# Tuning a helical minibinder against an N-acetylmuramidase domain-containing protein

The target, from Alphaproteobacteria: MGARGLLTAPVGKGRRAANRPADVRTVQHLFNAIDDRAARPENGRSDAALVERINRFQREVLRYPHPDGRVDPEGRTLQMLLARAGERMRARRPAPPADADDSWTSWAQGQLAELQRAMAGAWSSLFADRSRERRVSAPSPAGRTAGKSATPAAPAPAASGGAARKLTDRDYIDAAARLGRDIDPLLVRALATVESGGRSGFGADGLPKIAFEGHWFRKLTKKRYDETHPLLSYPYKTKAGWQWQKNNKDHATAWRTLREAMALDADAALQSTSWGMCQVLGANYWKCGYKDVFAFVEAMKAGERGQLEAFVGYCLKTPGMVSALRRKDFTGMARAYNGDDYGTYDKQFAREYKALGGKV

The starting 83-residue binder: SEARRRVFEQLLEILEDAASDLALLQPRAGERAFRAIERYREEVERIDEMSEEELTELFNRGMRLATRIHDRAIREAEALLRQ

Predicted complex (target, then binder):
């Protein structure tokens, strides 16, 4: 349920209200959403103004004759706050332009409409071709198998058990062979090590490390849950995004968040989550070579070898990557993997390769 | 004005959708696009202090950013179709 676990302790008035800063920020945010931006800082400090706002909400919305000024973790006040915040976020959709700015605004809106038509047309052309191909023939160019489930199979599952199984030299030899001829296994190891920061893709509980990406959940569910589950469905924020920080503060919390999102839409929730040692977004399952996100997740859960195999599949689908690996072109690797703004990744790859005993 | 702000919010939605599409095809490029959009949003917060010429320049920069992100996503998709 969307409200479960949103607060860890009560917020507001009295000794029972622990007023933990993260919980207070959550309540402040919900009231700011309701109060049309006439707002209080989301600073994590409960004060008399917040308590009075809770009292007013309880009196006017919940019709309590004797408000207690407290928002309890599983209480009706919190449930109603979530419902009303959702209603107000939805009601803030833009109004039609005012006549006072007609000429500039009309010009700009025309430009936006032209841009959107051009963008939609380009995508529609690509999508229509793939739709026709799927309806007429086998779904994969590589095979004549039926349906979407006929894409190349995920790598064979490793034994269950998660993080207990460390990657071996053989795993990297197999990965290099899969990438192609003349690929040095030490290069593959260097690349994977830089991408993982040298850390395991599993928590102590044997589950993959994850991060829930609520802006992806919003996109994939078409904003359906913005009003009812604002912690799970919200616009993109790169930093200081309090929802992302709350959802992903630790391993257990990230998994609880994912399970809550799965109760709403399992496919979208799994696609909206970054998985494993390389933090691959589930929506990119197809790039890693899996038929659907469920097959991808099984590979992520199978062990570090499964996570490495997904990473290899990603590299195979990254234009220019295999060629750069074959040539030991560290700049080419960084550009292929990270784009033109690759920062110091070329140097990081080369440094790690040398540290592993590799020769340029 | 409120109407001008709504125009820029529409442009920001277009930018975010384009960056999301790019991220499906090239996650790192998508991440860079999201960061560029965040910087652009910071400028949009100051539009009430801008002349009409400054607004037009800002708007045109956002349009070019959207075009660049979209064109990159199309190229990534086309490259995959050729494999």
């Amino acid at each position: 349920m969307g409200a479960r676990g949103l607060l860890t302790a009560p917020v507001g008035k009295g000794r029972r209200a622990a007023n933990r800063p993260a919980d207070v920020r959550t309540v402040q945010h919900l009231f700011n959403a309701i109060d049309d931006r006439a707002a209080r800082p989301e600073n994590g400090r409960s004060d008399a103004a917040l308590v009075e706002r809770i009292n007013r909400f309880q009196r006017e919305v919940l019709r309590y004759p004797h408000p207690d000024g407290r928002v309890d973790p599983e209480g009706r006040t919190l449930q109603m706050l979530l419902a009303r915040a959702g209603e107000r976020m939805r009601a803030r959709r833009p109004a039609p332009p005012a006549d006072a700015d007609d000429s500039w605004t009309s010009w700009a809106q025309g430009q936006l409409a032209e841009l959107q038509r051009a963008m939609a047309g380009a995508w529609s052309s690509l999508f229509a071709d793939r739709s026709r191909e799927r309806r007429v023939s086998a779904p994969s160019p590589a095979g004549r198998t039926a349906g979407k489930s006929a894409t190349p199979a995920a790598p064979a599952p490793a034994a269950s058990g998660g993080a207990a199984r460390k990657l071996t030299d053989r795993d990297y030899i197999d990965a290099a062979a899969r990438l192609g001829r003349d690929i040095d296994p030490l290069l593959v190891r260097a690349l994977a090590t830089v991408e993982s920061g040298g850390r395991s893709g599993f928590g102590a509980d044997g589950l993959p490390k994850i991060a829930f990406e609520g802006h992806w959940f919003r996109k994939l569910t078409k904003k359906r849950y913005d009003e009812t589950h604002p912690l799970l469905s919200y616009p993109y924020k790169t930093k200081a995004g309090w929802q992302w920080q709350k959802n992903n503060k630790d391993h257990a919390t990230a998994w609880r968040t994912l399970r809550e999102a799965m109760a709403l839409d399992a496919d979208a929730a799994l696609q909206s989550t970054s998985w494993g040692m390389c933090q691959v977004l589930g929506a990119n399952y197809w790039k890693c070579g899996y038929k659907d996100v469920f097959a991808f997740v099984e590979a992520m859960k199978a062990g570090e070898r499964g996570q490495l195999e997904a990473f290899v599949g990603y590299c195979l689908k990254t234009p220019g990557m295999v060629s750069a690996l074959r040539r030991k072109d560290f700049t080419g690797m960084a550009r292929a993997y990270n784009g033109d703004d690759y920062g110091t990744y070329d140097k990081q790859f080369a440094r790690e390769y040398k540290a592993l005993g590799g020769k340029v | 004005s409120e109407a001008r702000r709504r125009v820029f919010e529409q442009l920001l939605e277009i930018l975010e959708d384009a960056a999301s599409d790019l991220a499906l095809l090239q996650p790192r490029a998508g991440e860079r696009a999201f960061r560029a959009i965040e910087r652009y949003r910071e400028e949009v917060e100051r539009i009430d202090e801008m002349s009409e010429e400054e607004l037009t320049e800002l708007f045109n920069r956002g349009m070019r950013l959207a075009t660049r992100i979209h064109d990159r996503a199309i190229r990534e998709a086309e490259a995959l179709l050729r494999q």

The site had two main faces. A target helical stretch from Trp104 to Leu126 offered a largely hydrophobic surface to binder helices 1 and 3. Binder helices 1 and 2 met a more polar region, where target Trp216 and Trp286 lay among charged residues such as Glu195, Lys219 and Asp341.

Every structure and outcome here came from computational prediction, and none from experiment. Each round mutated the binder and compared it with the running best, which changed only when the mutations were favored.

## Round 1: Arg4Met and Ala66Phe

Arg4Met with Ala66Phe was strongly disfavored by the calculation. Met4, in helix 1, still lay against target Trp104 but could not keep the arginine's salt bridge to Asp101. In helix 3, Phe66 reached target Leu115 and Met119, while binder His70 lost Met119 and Ala77 lost Trp123. The ring may have crowded its neighbors, though neither mutation was tested alone.

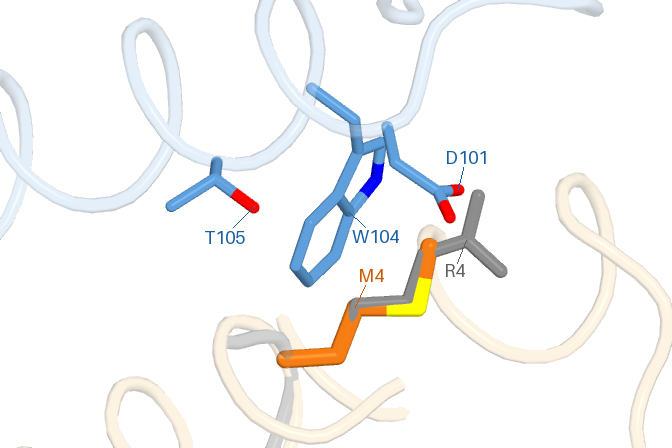
Arg4Met near target Asp101, Trp104 and Thr105, with the old binder laid onto the new pose (old side chain gray, new orange, target residues blue). Throughout, dashed lines are the polar contacts of just the one model drawn; the text goes by what most predictions agree on, which may be fewer bonds.

## Round 2: Ser20Val and Phe59Asn

The calculation disfavored Ser20Val with Phe59Asn. Phe59, in helix 3, had nestled among target Trp104, Trp107, Ala108, Gln111 and Leu112, a patch the small, polar asparagine only grazed. Val20, in helix 1, lost the serine's contacts with target Trp216 and Lys219. The binder shifted, breaking its salt bridges to target Lys219 and Lys223.

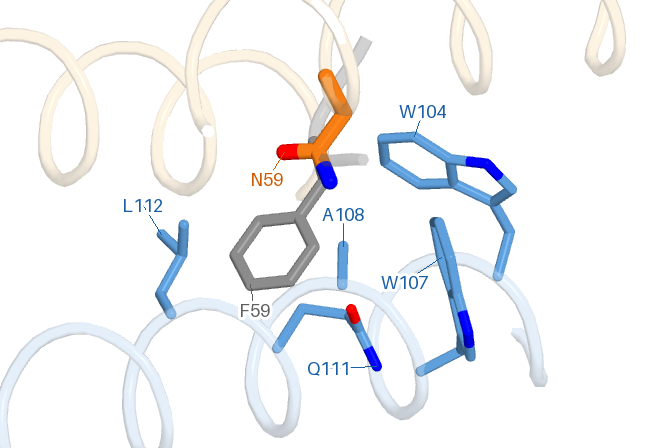
Phe59Asn among target Trp104, Trp107, Ala108, Gln111 and Leu112.

## Round 3: Ala23Ser and Phe59Tyr

Ala23Ser and Phe59Tyr together were disfavored. Tyr59 kept the ring's contacts and added a hydrogen bond to the backbone of target Ala108, while Ser23, in helix 1, loosened the contact with target Trp216. That loosening, or the cost of burying a hydroxyl, could have outweighed the new bond.

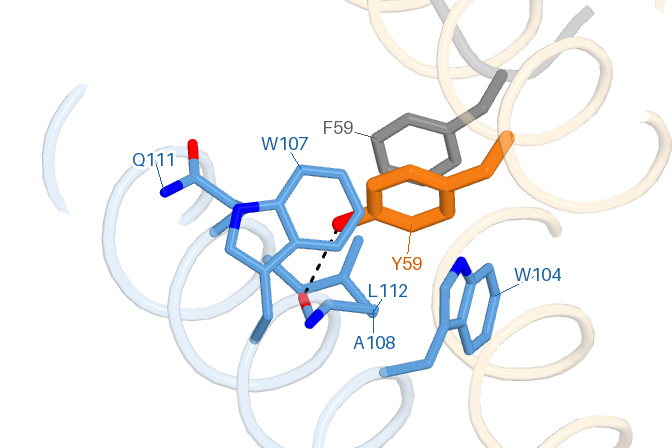
Phe59Tyr with target Trp104, Trp107, Ala108, Gln111 and Leu112.

## Round 4: Leu25Tyr and Arg41Leu

Leu25Tyr with Arg41Leu was favored by the calculation and became the running best. At the end of helix 1, Tyr25 retained the leucine's contact with target Trp286 and its backbone hydrogen bond to Lys287. It also reached target Trp123 and Pro141 and hydrogen-bonded to the Pro139 backbone, as suits a long ring with a polar tip. In helix 2, Leu41 met target Lys237, where the arginine had found no stable partner. Either mutation could have contributed.

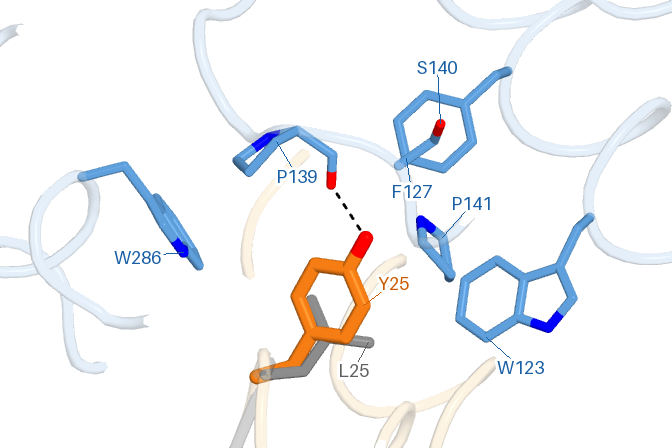
Leu25Tyr with target Trp123, Phe127, Pro139, Ser140, Pro141 and Trp286.

## Round 5: Phe8Val and Asp21Met

Phe8Val plus Asp21Met, both in helix 1, was disfavored. Val8, presumably too short, lost the ring's contact with target Trp104, and Met21 kept target Trp123 but let go of Pro141. The binder moved, and its Glu13 lost the salt bridge to target Lys223.

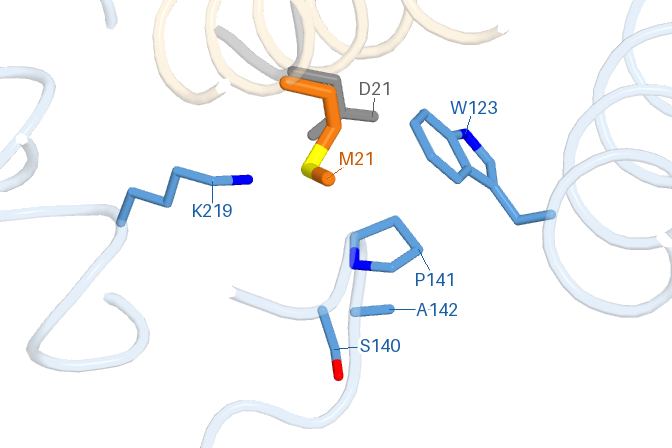
Asp21Met near target Trp123, Ser140, Pro141, Ala142 and Lys219.

## Round 6: Glu16Tyr and Phe34Met

The calculation disfavored the pairing of Glu16Tyr and Phe34Met. Both original residues had rested on target Tyr236: Glu16, from helix 1, also hydrogen-bonded to its backbone, and Phe34, from helix 2, also touched target His215. Neither replacement held a lasting contact, and the repositioned binder lost salt bridges to target Arg218, Lys219 and Lys223.

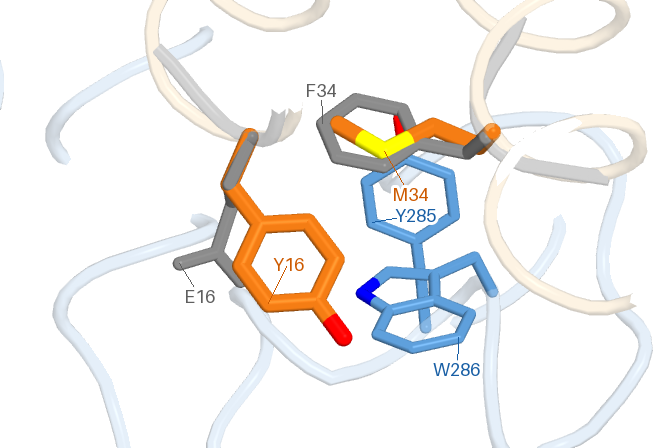
Glu16Tyr and Phe34Met with target Tyr285 and Trp286, the old binder laid onto the new pose.

## Round 7: Arg32Asp and Leu80Tyr

Arg32Asp combined with Leu80Tyr was disfavored. Arg32, in helix 2, had formed a salt bridge with target Asp341 and hydrogen bonds to the Asn338 and Asp341 backbones, none of which the short, acidic aspartate kept. Late in helix 3, Tyr80 held target Trp286 but gave up Lys317 and Pro319.

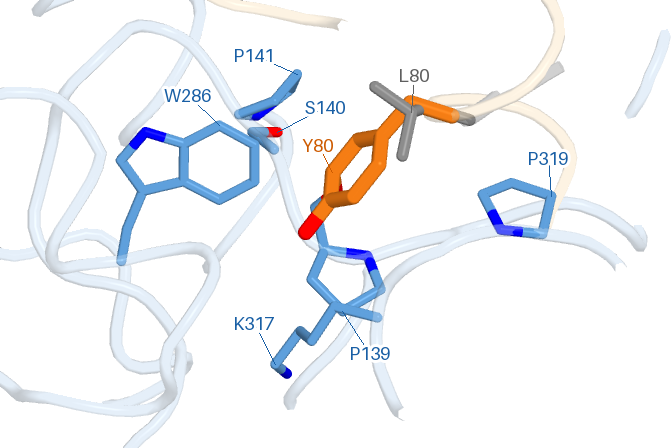
Leu80Tyr near target Pro139, Ser140, Pro141, Trp286, Lys317 and Pro319, the old binder laid onto the new pose.

## Round 8: Gln83Leu

Gln83Leu, made alone, was favored and joined the running best. The C-terminal residue gave up a hydrogen bond to the backbone of target Leu316, stayed against Lys317 and Pro319, and picked up Val136. Nonpolar contact was probably worth more here than that bond, although contacts elsewhere were also gained and lost.

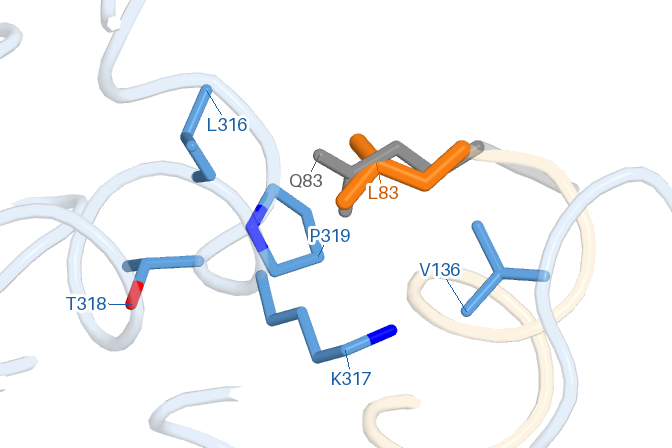
Gln83Leu beside target Val136, Leu316, Lys317, Thr318 and Pro319.

## Round 9: Ser20Asp and Leu81Phe

The calculation strongly disfavored Ser20Asp with Leu81Phe. Asp20 lost target Trp216 and Lys219, as valine had, along with a backbone hydrogen bond to Arg144, and the binder again shifted. Phe81, in helix 3, kept target Leu126 and Phe127 and exchanged Arg134 for Arg130. The repeated pattern suggested that position 20 had little room beyond a serine.

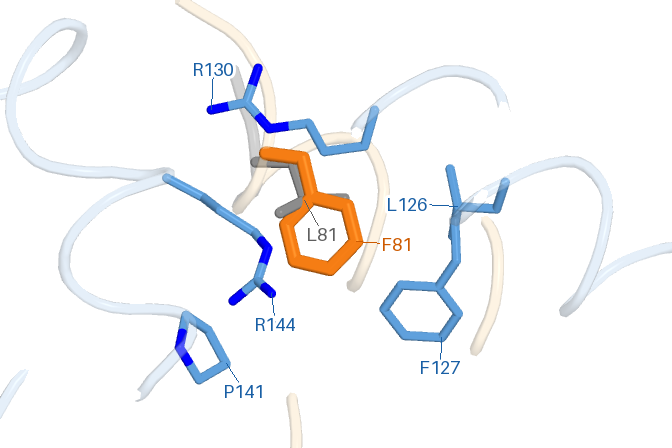
Leu81Phe near target Leu126, Phe127, Arg130, Pro141 and Arg144, the old binder laid onto the new pose.

## Round 10: Phe59Val and Ala73Ile

Phe59Val with Ala73Ile was heavily disfavored. Val59 still touched target Trp104 and Trp107 but no longer Ala108, Gln111 or Leu112. Ile73, farther along helix 3, simply kept the alanine's contact with target Trp123. An underfilled patch at position 59 seemed the likelier cause.

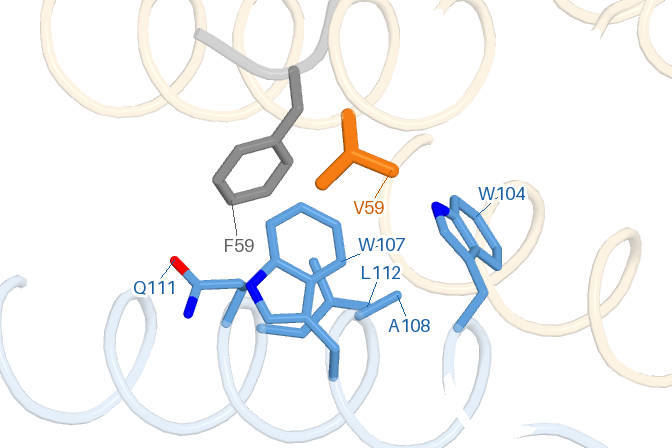
Phe59Val against target Trp104, Trp107, Ala108, Gln111 and Leu112.

## Round 11: Arg4Asn and Arg72Asn

The calculation favored Arg4Asn with Arg72Asn, and both entered the running best. Asn4 stayed on target Trp104 but lost the arginine's salt bridge, by then to Asp102. Asn72, in helix 3, lost a glancing contact with target Gly339 and Asp340. The contacts did not explain the gain, but it suggested that a salt bridge at position 4 was dispensable, casting suspicion on Phe66 in round 1.

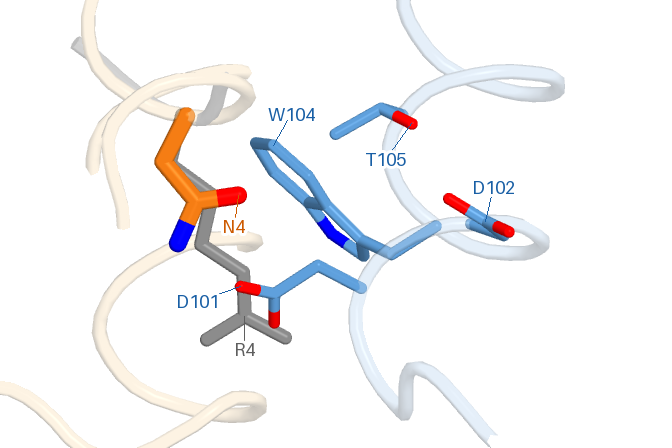
Arg4Asn near target Asp101, Asp102, Trp104 and Thr105.

## Round 12: Ala23Lys and Arg82Lys

Ala23Lys and Arg82Lys were strongly disfavored as a pair. Ala23 had sat against target Trp216, its backbone hydrogen-bonded to Asn284. Lys23, perhaps too long and polar for that spot, kept neither contact, and the binder was displaced. At the end of helix 3, Lys82 avoided the arginine's close approach to the like-charged target Arg132, but any relief was insufficient.

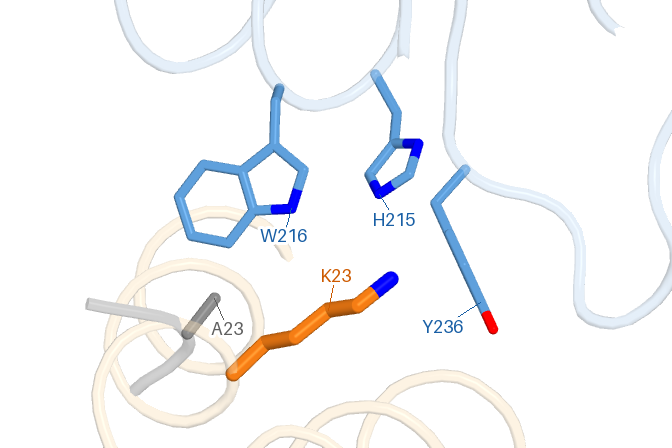
Ala23Lys near target His215, Trp216 and Tyr236.

## Round 13: Arg28Asp and Ala66Val

Arg28Asp with Ala66Val was strongly disfavored by the calculation. In helix 2, Asp28 kept a hydrogen bond to target Asn338 but lost the Glu195 salt bridge and the Tyr337 contact. Val66 reached target Leu115 and Met119, as phenylalanine had. Charge reversal was a plausible cause, and added bulk at position 66 may have contributed.

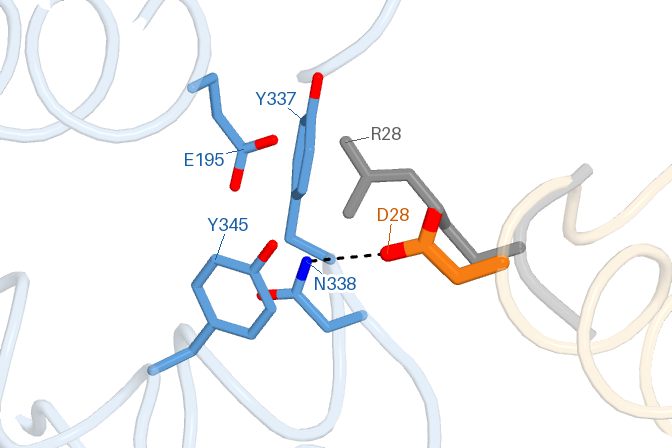
Arg28Asp among target Glu195, Tyr337, Asn338 and Tyr345.

## Round 14: Glu13Asp and Arg32Glu

The calculation came out strongly against Glu13Asp with Arg32Glu. Asp13, in helix 1, kept the salt bridge to target Lys223 and added one to Arg218. Glu32 lost the arginine's hydrogen bonds and salt bridge and placed negative charge beside target Asp341. Together with round 7, this pointed to position 32.

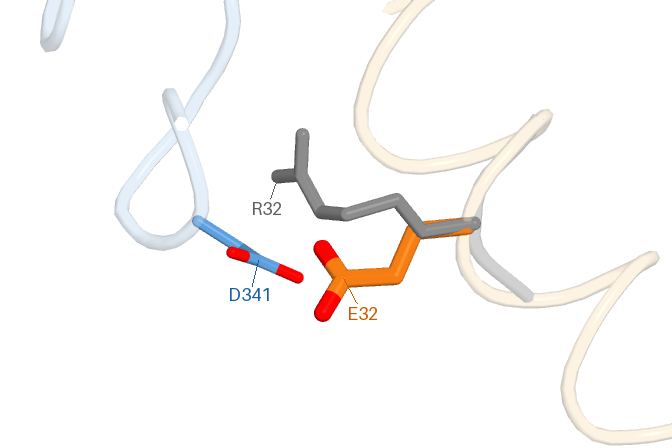
Arg32Glu beside target Asp341, the old binder laid onto the new pose.

## What the predictions favor at this site

The best design emerged in round 11 and carried Arg4Asn, Leu25Tyr, Arg41Leu, Arg72Asn and Gln83Leu. The calculation strongly favored it over the start and modelled its interface with confidence.

Its sequence: SEANRRVFEQLLEILEDAASDLALYQPRAGERAFRAIERYLEEVERIDEMSEEELTELFNRGMRLATRIHDNAIREAEALLRL

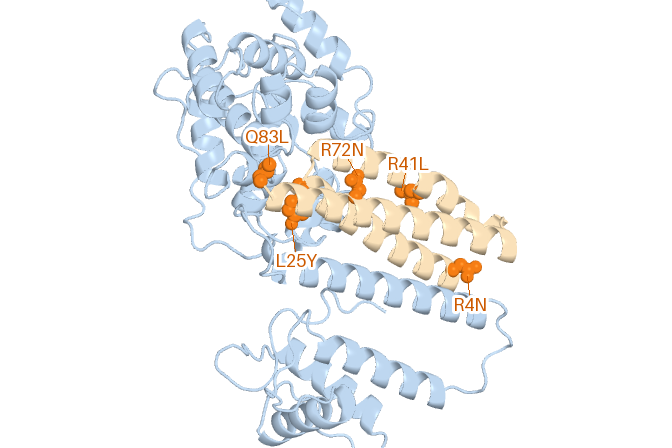
The final complex, target pale blue and binder pale orange, with side chains that differ from the start as orange spheres.

The predictions favored aromatic binder residues against the target's aromatic surfaces: Phe8 on Trp104, Phe59 between Trp104 and Leu112, Tyr25 spanning Trp123 and Trp286, and Phe34 on His215 and Tyr236. Leucine suited the binder's C terminus, near target Pro319. They also favored matched charges, with binder Arg28 and Arg32 facing target Glu195 and Asp341, and acidic side chains at binder positions 13, 16 and 17 facing target Lys223, Arg218 and Lys219. Binder Ser20 and Ala23 appeared best kept small against target Trp216.

The changes to avoid were acids at binder positions 28 and 32, smaller or more polar residues at 59, and added bulk at 20, 23 or 66. Apart from Gln83Leu, all these preferences were inferred from paired mutations or modelled contacts.